# An antibody Fv against a MazG-like domain

The target was an NTP pyrophosphohydrolase MazG-like domain-containing protein from unclassified Chloroflexota.

Target: MTIREAQADLRQFLDERGWFPTDTEERYYTMLHAMEELGELARVITHLESRRAKIQAQRNDVVLQHEDLILELGDVFCHVLKLAEAYGVSTEESFQRTMAKNRAKYPLDKFKDLNLE

Starting antibody: VH: EVQLLESGGGLVQPGGSLRLSCGASGFFLFASVISWVRQAPQKGLEWVSGIIVLVGKTNYADSVKGRFTISRDNSRNTVYLQMNSLRAEDTAIYYCAKLYRERFGPGFHGPFDPWGQGTLVTVSS VL: DIVMTQSPDSLAVSLGERATINCKSSQSLYLERRKDNALAWYQQKPGQPPKVLISWASTRISGVPDRFSGSGSGTDFTLTINSLQAEDVAVYFCQQTYELPRTFGQGTRLEIK

A model of the two together, with the target as the first chain:
Amino acid sequence: MTIREAQADLRQFLDERGWFPTDTEERYYTMLHAMEELGELARVITHLESRRAKIQAQRNDVVLQHEDLILELGDVFCHVLKLAEAYGVSTEESFQRTMAKNRAKYPLDKFKDLNLE
Amino acid sequence: EVQLLESGGGLVQPGGSLRLSCGASGFFLFASVISWVRQAPQKGLEWVSGIIVLVGKTNYADSVKGRFTISRDNSRNTVYLQMNSLRAEDTAIYYCAKLYRERFGPGFHGPFDPWGQGTLVTVSS
Amino acid sequence: DIVMTQSPDSLAVSLGERATINCKSSQSLYLERRKDNALAWYQQKPGQPPKVLISWASTRISGVPDRFSGSGSGTDFTLTINSLQAEDVAVYFCQQTYELPRTFGQGTRLEIK
């Protein structure tokens, strides 16, 4: 599945339920929701890193919550796709253009044999 | 673990002023839509004011327009309600409440969840 | 403003029996594009803030027992509590989420008979 296909699949899902934003205020709430999901991802990561520190100090009898990380990463990604769709942006093209810019700015030959900082 | 906590209530004379605070723990308010809702024994629940915290867009009930101002301080993770020209009918428990948003659904039409514990405002001679 | 009217104002129901609370709005809460109704139900116990039970007329919020159910459309809505439990003693409110200002029903006090 390509990024373009994933964005199209999400758009269809939203349309079938009347959840696609159709005016400025709804797009605004979409932006806020995307930020909220990123905050939830940060909360999950912080929780998991705290549990890892405890594991070093004692036997871990608490189940690692890797599934929560998988689901929150998916939620963040889907909200980015929803926001992009709301503004008529291809996320796949956006990614491709960003990587082209980064490769031009940070060419690999500047980083070969870097044993110093 | 997501919690809202109000403070700043008290006794005040008619015409006086009071500032309420709503602090959050377990999440950041900057991505939230926060409302103040009040409850008087004889009037039930009344929505007072709301703010889209990130951008500072505000709305007010007609009963408080021009007298109350909702604001935020993102660095303190706090929303405020400045209440001026207070009247006896403003006597109530004041709650701050977060607009619940469904994961993929529209945000505007959600209920309030969570609510804070409330802070009592009494306007009396 | 949308006026929300609940009935009855109070009721007493025996443990394990069904409680029914009605809510009527002064205009339709049905959203054509969403094909659903902008209505929520809250429970409030003494000394506590309201706690949401139902959104979109019939959707239970996560963690709410399945004995709570919502139904209705347009202007007429019902909260049903099947097999009433002692901890369900509270005041129940409906709320329209259609527009600002948000408005609430006057509340229905539920007691054990």

The site was mostly helical, with a loop from Gly18 to Thr22, and mixed aromatic, aliphatic and charged side chains. Antibody residues carry H: (heavy) or L: (light) and are numbered sequentially along each chain; unprefixed residues belong to the target. All structures and effects described here were predicted by a model, not measured.

Each trial mutated the best design so far, called the reference. The first was the starting antibody, which could not be placed reliably on the target.

## Trial 1: H:E102N, H:F104W, H:F108W and L:L100K

Computed binding went up with these four mutations, giving a new reference. A defined pose emerged, with H:Trp104 of CDR-H3 against Leu10, Phe13, Trp19, Cys78 and His79, and making a backbone hydrogen bond to Lys82. H:Asn102 met Trp19, H:Trp108 met Tyr29, and L:Lys100 of CDR-L3 paired with Glu25. Larger rings and a more positive charge plausibly suited this hydrophobic, acidic site, although no mutation was tested alone here.

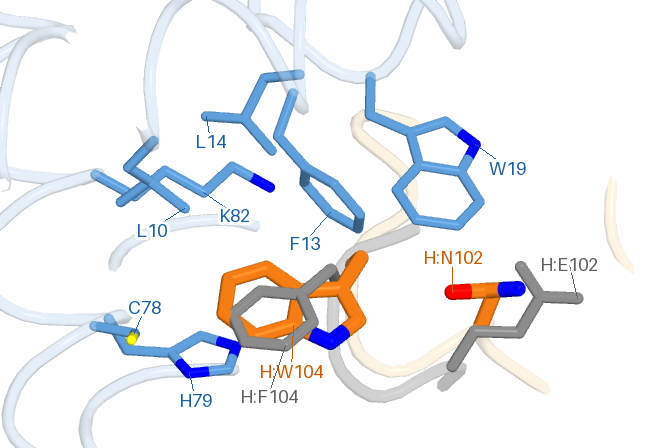
H:F104W and H:E102N near Trp19, His79 and Lys82, with old side chains gray, new ones orange and target residues blue. The close-ups each come from a single predicted structure, whose polar contacts are dashed; the text follows the consensus of the predictions, so the two can differ.

## Trial 2: H:I52A and H:P106V

This pair underperformed in silico. In the reference, H:Ile52 of CDR-H2 lay against Glu25 and Tyr29, and H:Pro106 of CDR-H3 against Trp19 and Glu26. The variant had no reliable pose, perhaps because alanine offered less packing surface or the loop needed proline's rigidity.

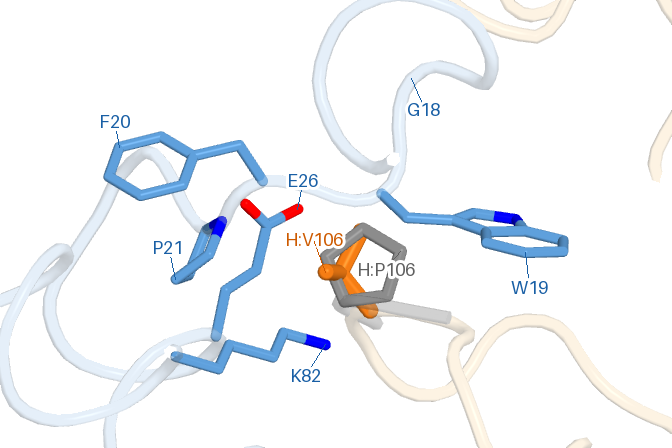
H:P106V beside Trp19, Pro21 and Glu26.

## Trial 3: H:I52P and L:R33N

Predicted affinity decreased, and the pose was again uncertain. L:Arg33 of CDR-L1 had hydrogen-bonded to Thr22 and the Gly18 backbone and formed a salt bridge with Glu26. Short, neutral asparagine probably could not sustain that network, while proline may have distorted CDR-H2 beside Tyr29.

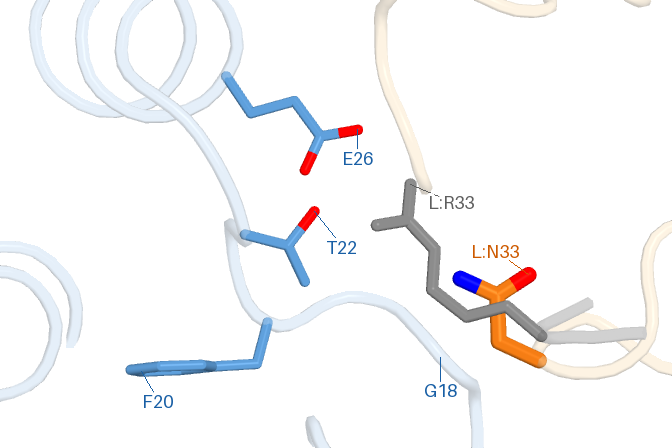
L:R33N laid onto the reference pose, near Gly18, Thr22 and Glu26.

## Trial 4: H:L99Q, H:R103I and L:R33D

By the model, this variant was far less likely to bind. H:Leu99 of CDR-H3 had only grazed Tyr29, but H:Arg103 had formed salt bridges with Glu37 and Asp75. Isoleucine removed that charge, and L:Asp33 put an acid where arginine had paired with Glu26. Lost charge complementarity may explain why no dependable pose remained.

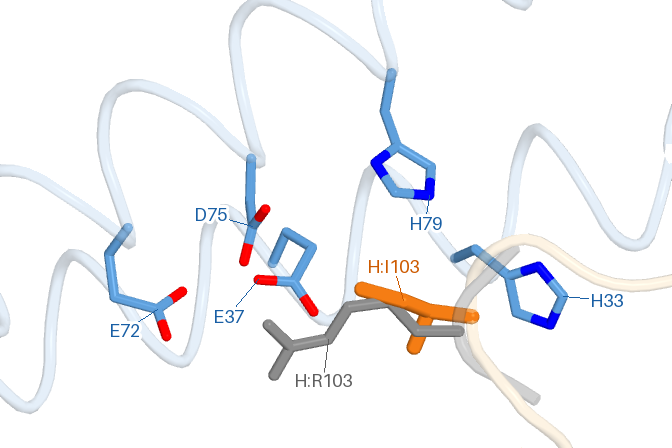
H:R103I near Glu37, Glu72 and Asp75.

## Trial 5: H:L54W and H:G105V

These mutations were computed to be favorable and were carried forward. H:Trp54 in CDR-H2 kept leucine's contacts with Met31, Leu32 and Met35, and added both packing against Tyr28 and a hydrogen bond to its backbone. H:Val105 in CDR-H3 rested on Trp19, which glycine had scarcely reached. Both plausibly buried more hydrophobic surface.

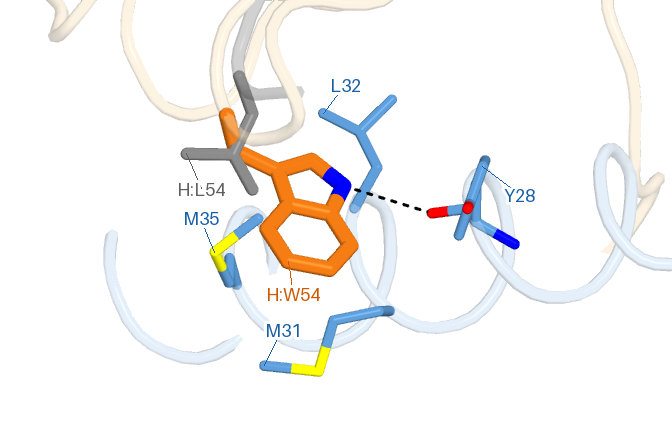
H:L54W among Tyr28, Met31, Leu32 and Met35.

## Trial 6: H:W54V and H:W108K

Computed binding went down. H:Val54 retained Leu32 and Met35 but lost Tyr28 and Met31. H:Lys108 still touched Tyr29, reached Glu25 and Glu26, and gained a salt bridge with Asp23. The new contacts apparently did not compensate for removing two indole rings.

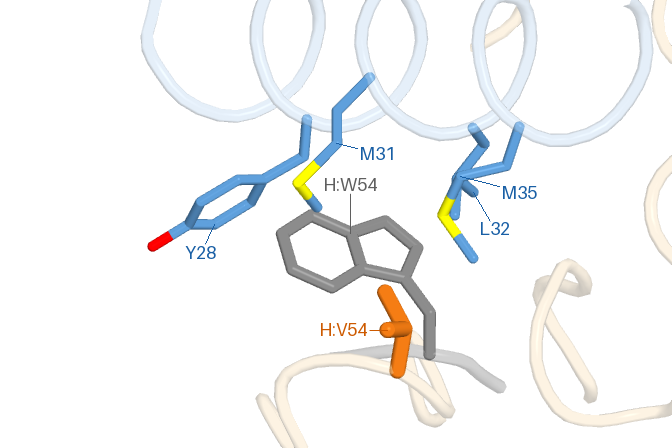
H:W54V facing Tyr28, Met31, Leu32 and Met35.

## Trial 7: H:V33I and H:V105M

The combination was computed to be unfavorable. H:Ile33 in CDR-H1 added Leu32 to valine's contact with Tyr29, and H:Met105 stayed on Trp19. However, H:Trp54 lost its hydrogen bond to Tyr28, suggesting that the extra bulk shifted the fit.

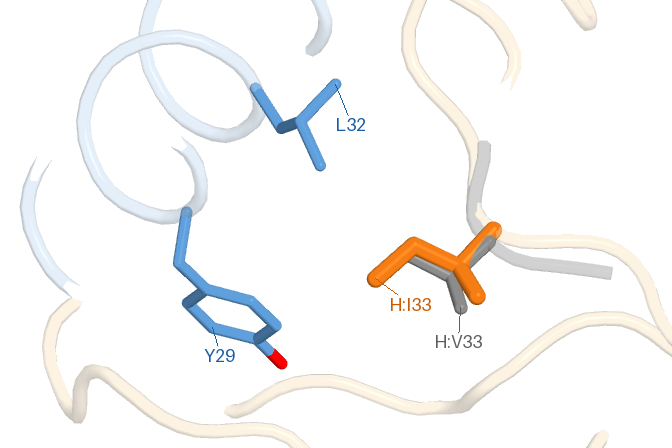
H:V33I beside Tyr29 and Leu32.

## Trial 8: H:V33I, H:V55T, H:L99E and H:V105Y

Together, these lowered predicted affinity. H:Thr55 and H:Tyr105 kept the valines' respective partners, Tyr28 and Trp19. Tyr29, however, lost contact with H:Ile52, with H:Glu99 and with H:Ile33, which met Leu32 instead. The H:Trp54 hydrogen bond also disappeared. Disrupted packing around the two target tyrosines was a likely cause.

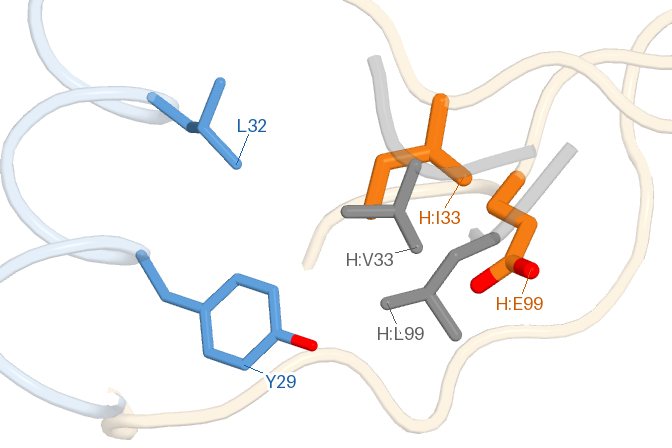
H:V33I and H:L99E near Tyr29 and Leu32.

## Trial 9: H:W104F

Computed binding was about unchanged by this reversion, and the reference kept tryptophan. Phenylalanine preserved the contacts with Trp19, Cys78 and His79 and the backbone hydrogen bond, but gave up packing against Leu10, Leu14 and Lys82. Either the smaller ring sufficed, or gains elsewhere, including a salt bridge from H:Arg101 to Glu37, offset the loss.

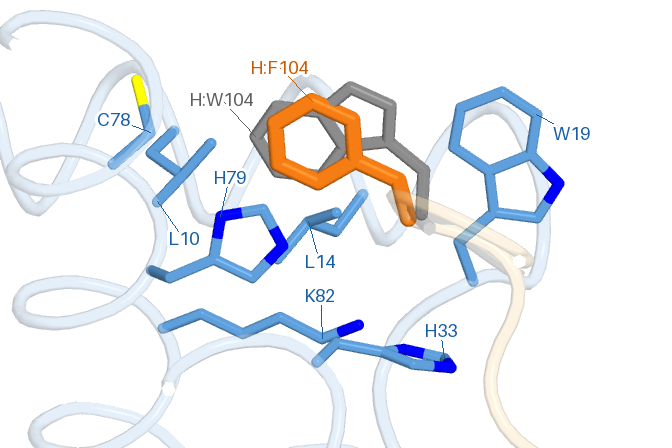
H:W104F among Leu10, Leu14, Trp19, Cys78 and His79.

## Trial 10: H:I52V

Shortening this side chain by one carbon made the antibody less likely to bind, by the model. Valine still touched Tyr29, but the H:Trp54 hydrogen bond to Tyr28 was lost. Isoleucine may have helped position the nearby tryptophan.

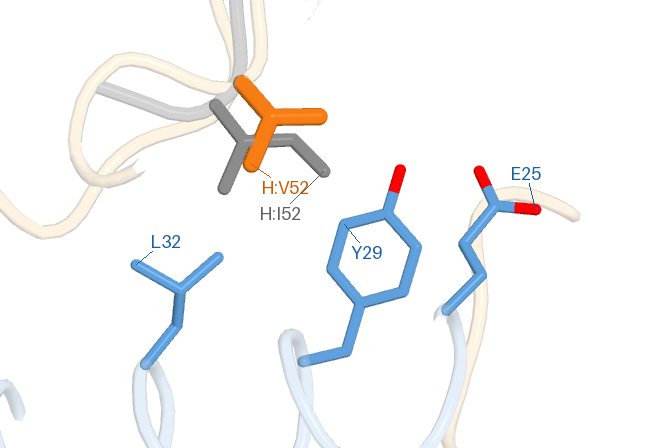
H:I52V near Glu25, Tyr29 and Leu32.

## Trial 11: H:V33A

The alanine variant outperformed the reference in silico and replaced it. Like valine, H:Ala33 lay against Tyr29, while H:Arg103 lost its packing against His33. These contacts did not explain the gain, though a smaller side chain may have eased crowding.

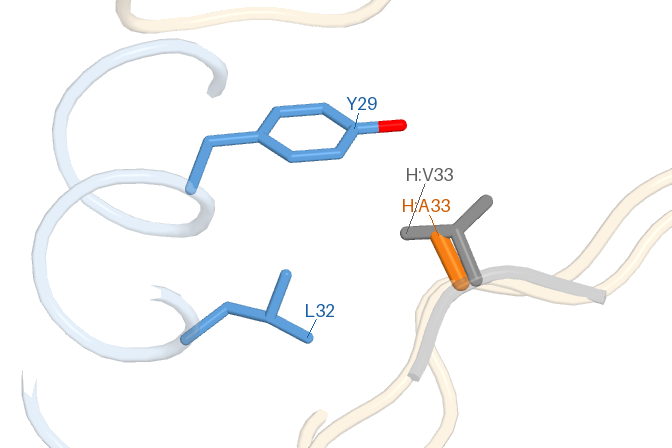
H:V33A beside Tyr29 and Leu32.

## Trial 12: H:R103K

Predicted affinity increased, and lysine was retained. Arginine had formed salt bridges with Glu37, Glu72 and Asp75. Lysine kept only the last, but extended its packing from Glu37 to Asp75 and His79 and preserved the backbone hydrogen bond to His79. The fit of the cation apparently mattered more than how many acids it reached.

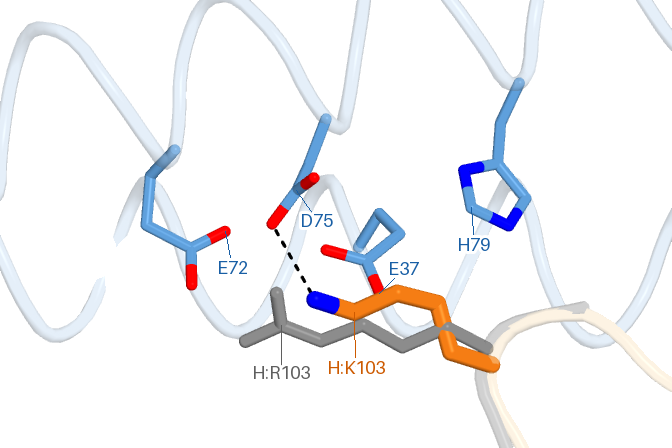
H:R103K among Glu37, Glu72, Asp75 and His79.

## Trial 13: H:G110S, L:R34L and L:D36K

Computed binding rose, and all three mutations entered the reference. In CDR-L1, L:Leu34 gave up arginine's salt bridge with Glu26 and only brushed Arg17, Gly18 and Trp19, while L:Arg33 gained packing against Gly18. Positions H:110 and L:36 made no lasting target contact before or after. The contacts left the gain largely unexplained; loop shape or longer-range electrostatics may have contributed.

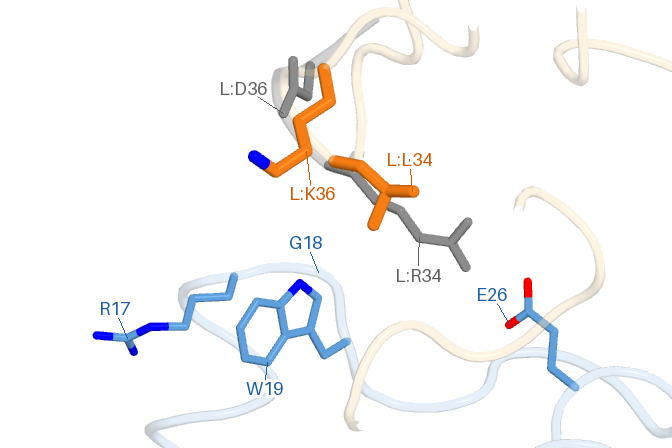
L:R34L and L:D36K, shown with Arg17, Gly18, Trp19 and Glu26.

## Trial 14: L:L34F

Predicted affinity stayed about level, so leucine remained. Phenylalanine turned a glancing contact with Trp19 into real packing, suggesting that extra hydrophobic contact here was worth little.

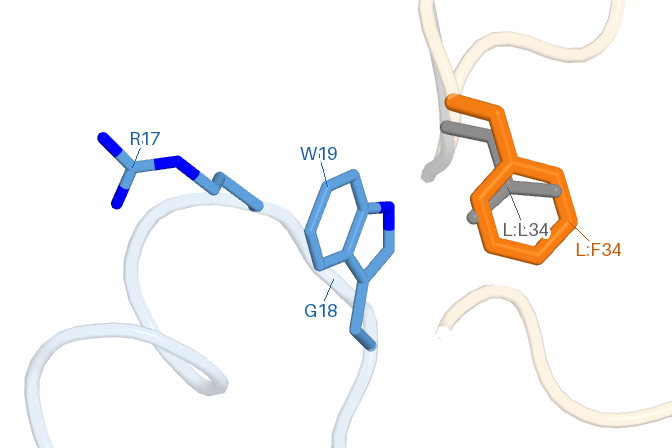
L:L34F beside Arg17, Gly18 and Trp19.

## The final design

The best design came from trial 13, with a confidently modelled interface and far better computed binding than the start. It carried H:V33A, H:L54W, H:E102N, H:R103K, H:F104W, H:G105V, H:F108W, H:G110S, L:R34L, L:D36K and L:L100K.

Final antibody: VH: EVQLLESGGGLVQPGGSLRLSCGASGFFLFASAISWVRQAPQKGLEWVSGIIVWVGKTNYADSVKGRFTISRDNSRNTVYLQMNSLRAEDTAIYYCAKLYRNKWVPGWHSPFDPWGQGTLVTVSS VL: DIVMTQSPDSLAVSLGERATINCKSSQSLYLERLKKNALAWYQQKPGQPPKVLISWASTRISGVPDRFSGSGSGTDFTLTINSLQAEDVAVYFCQQTYEKPRTFGQGTRLEIK

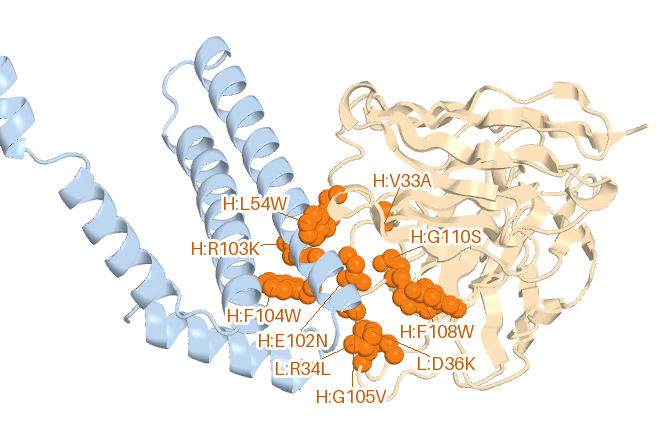
The final complex, with the target pale blue, the antibody pale orange and mutated side chains as orange spheres.

## What the target wanted

The predictions favored hydrophobic packing flanked by positive charge. H:104 took tryptophan or phenylalanine between Trp19, Cys78 and His79, with H:Val105 and H:Pro106 also covering Trp19. H:Trp54 spanned the helix from Tyr28 to Met35, while a small H:Ala33 joined H:Ile52, H:Leu99 and H:Trp108 around Tyr29. Cations matched the acids: H:Lys103 at Asp75, H:Lys98 at Glu36, H:Arg101 at Glu37, L:Arg33 at Glu26 and L:Lys100 at Glu25.

The clearest change to avoid was shortening H:Ile52. On the weaker evidence of combined mutations, the predictions also disfavored extra bulk at H:33, polar residues at H:99, loss of positive charge at H:103 or L:33, and replacement of H:Trp54, H:Pro106 or H:Trp108.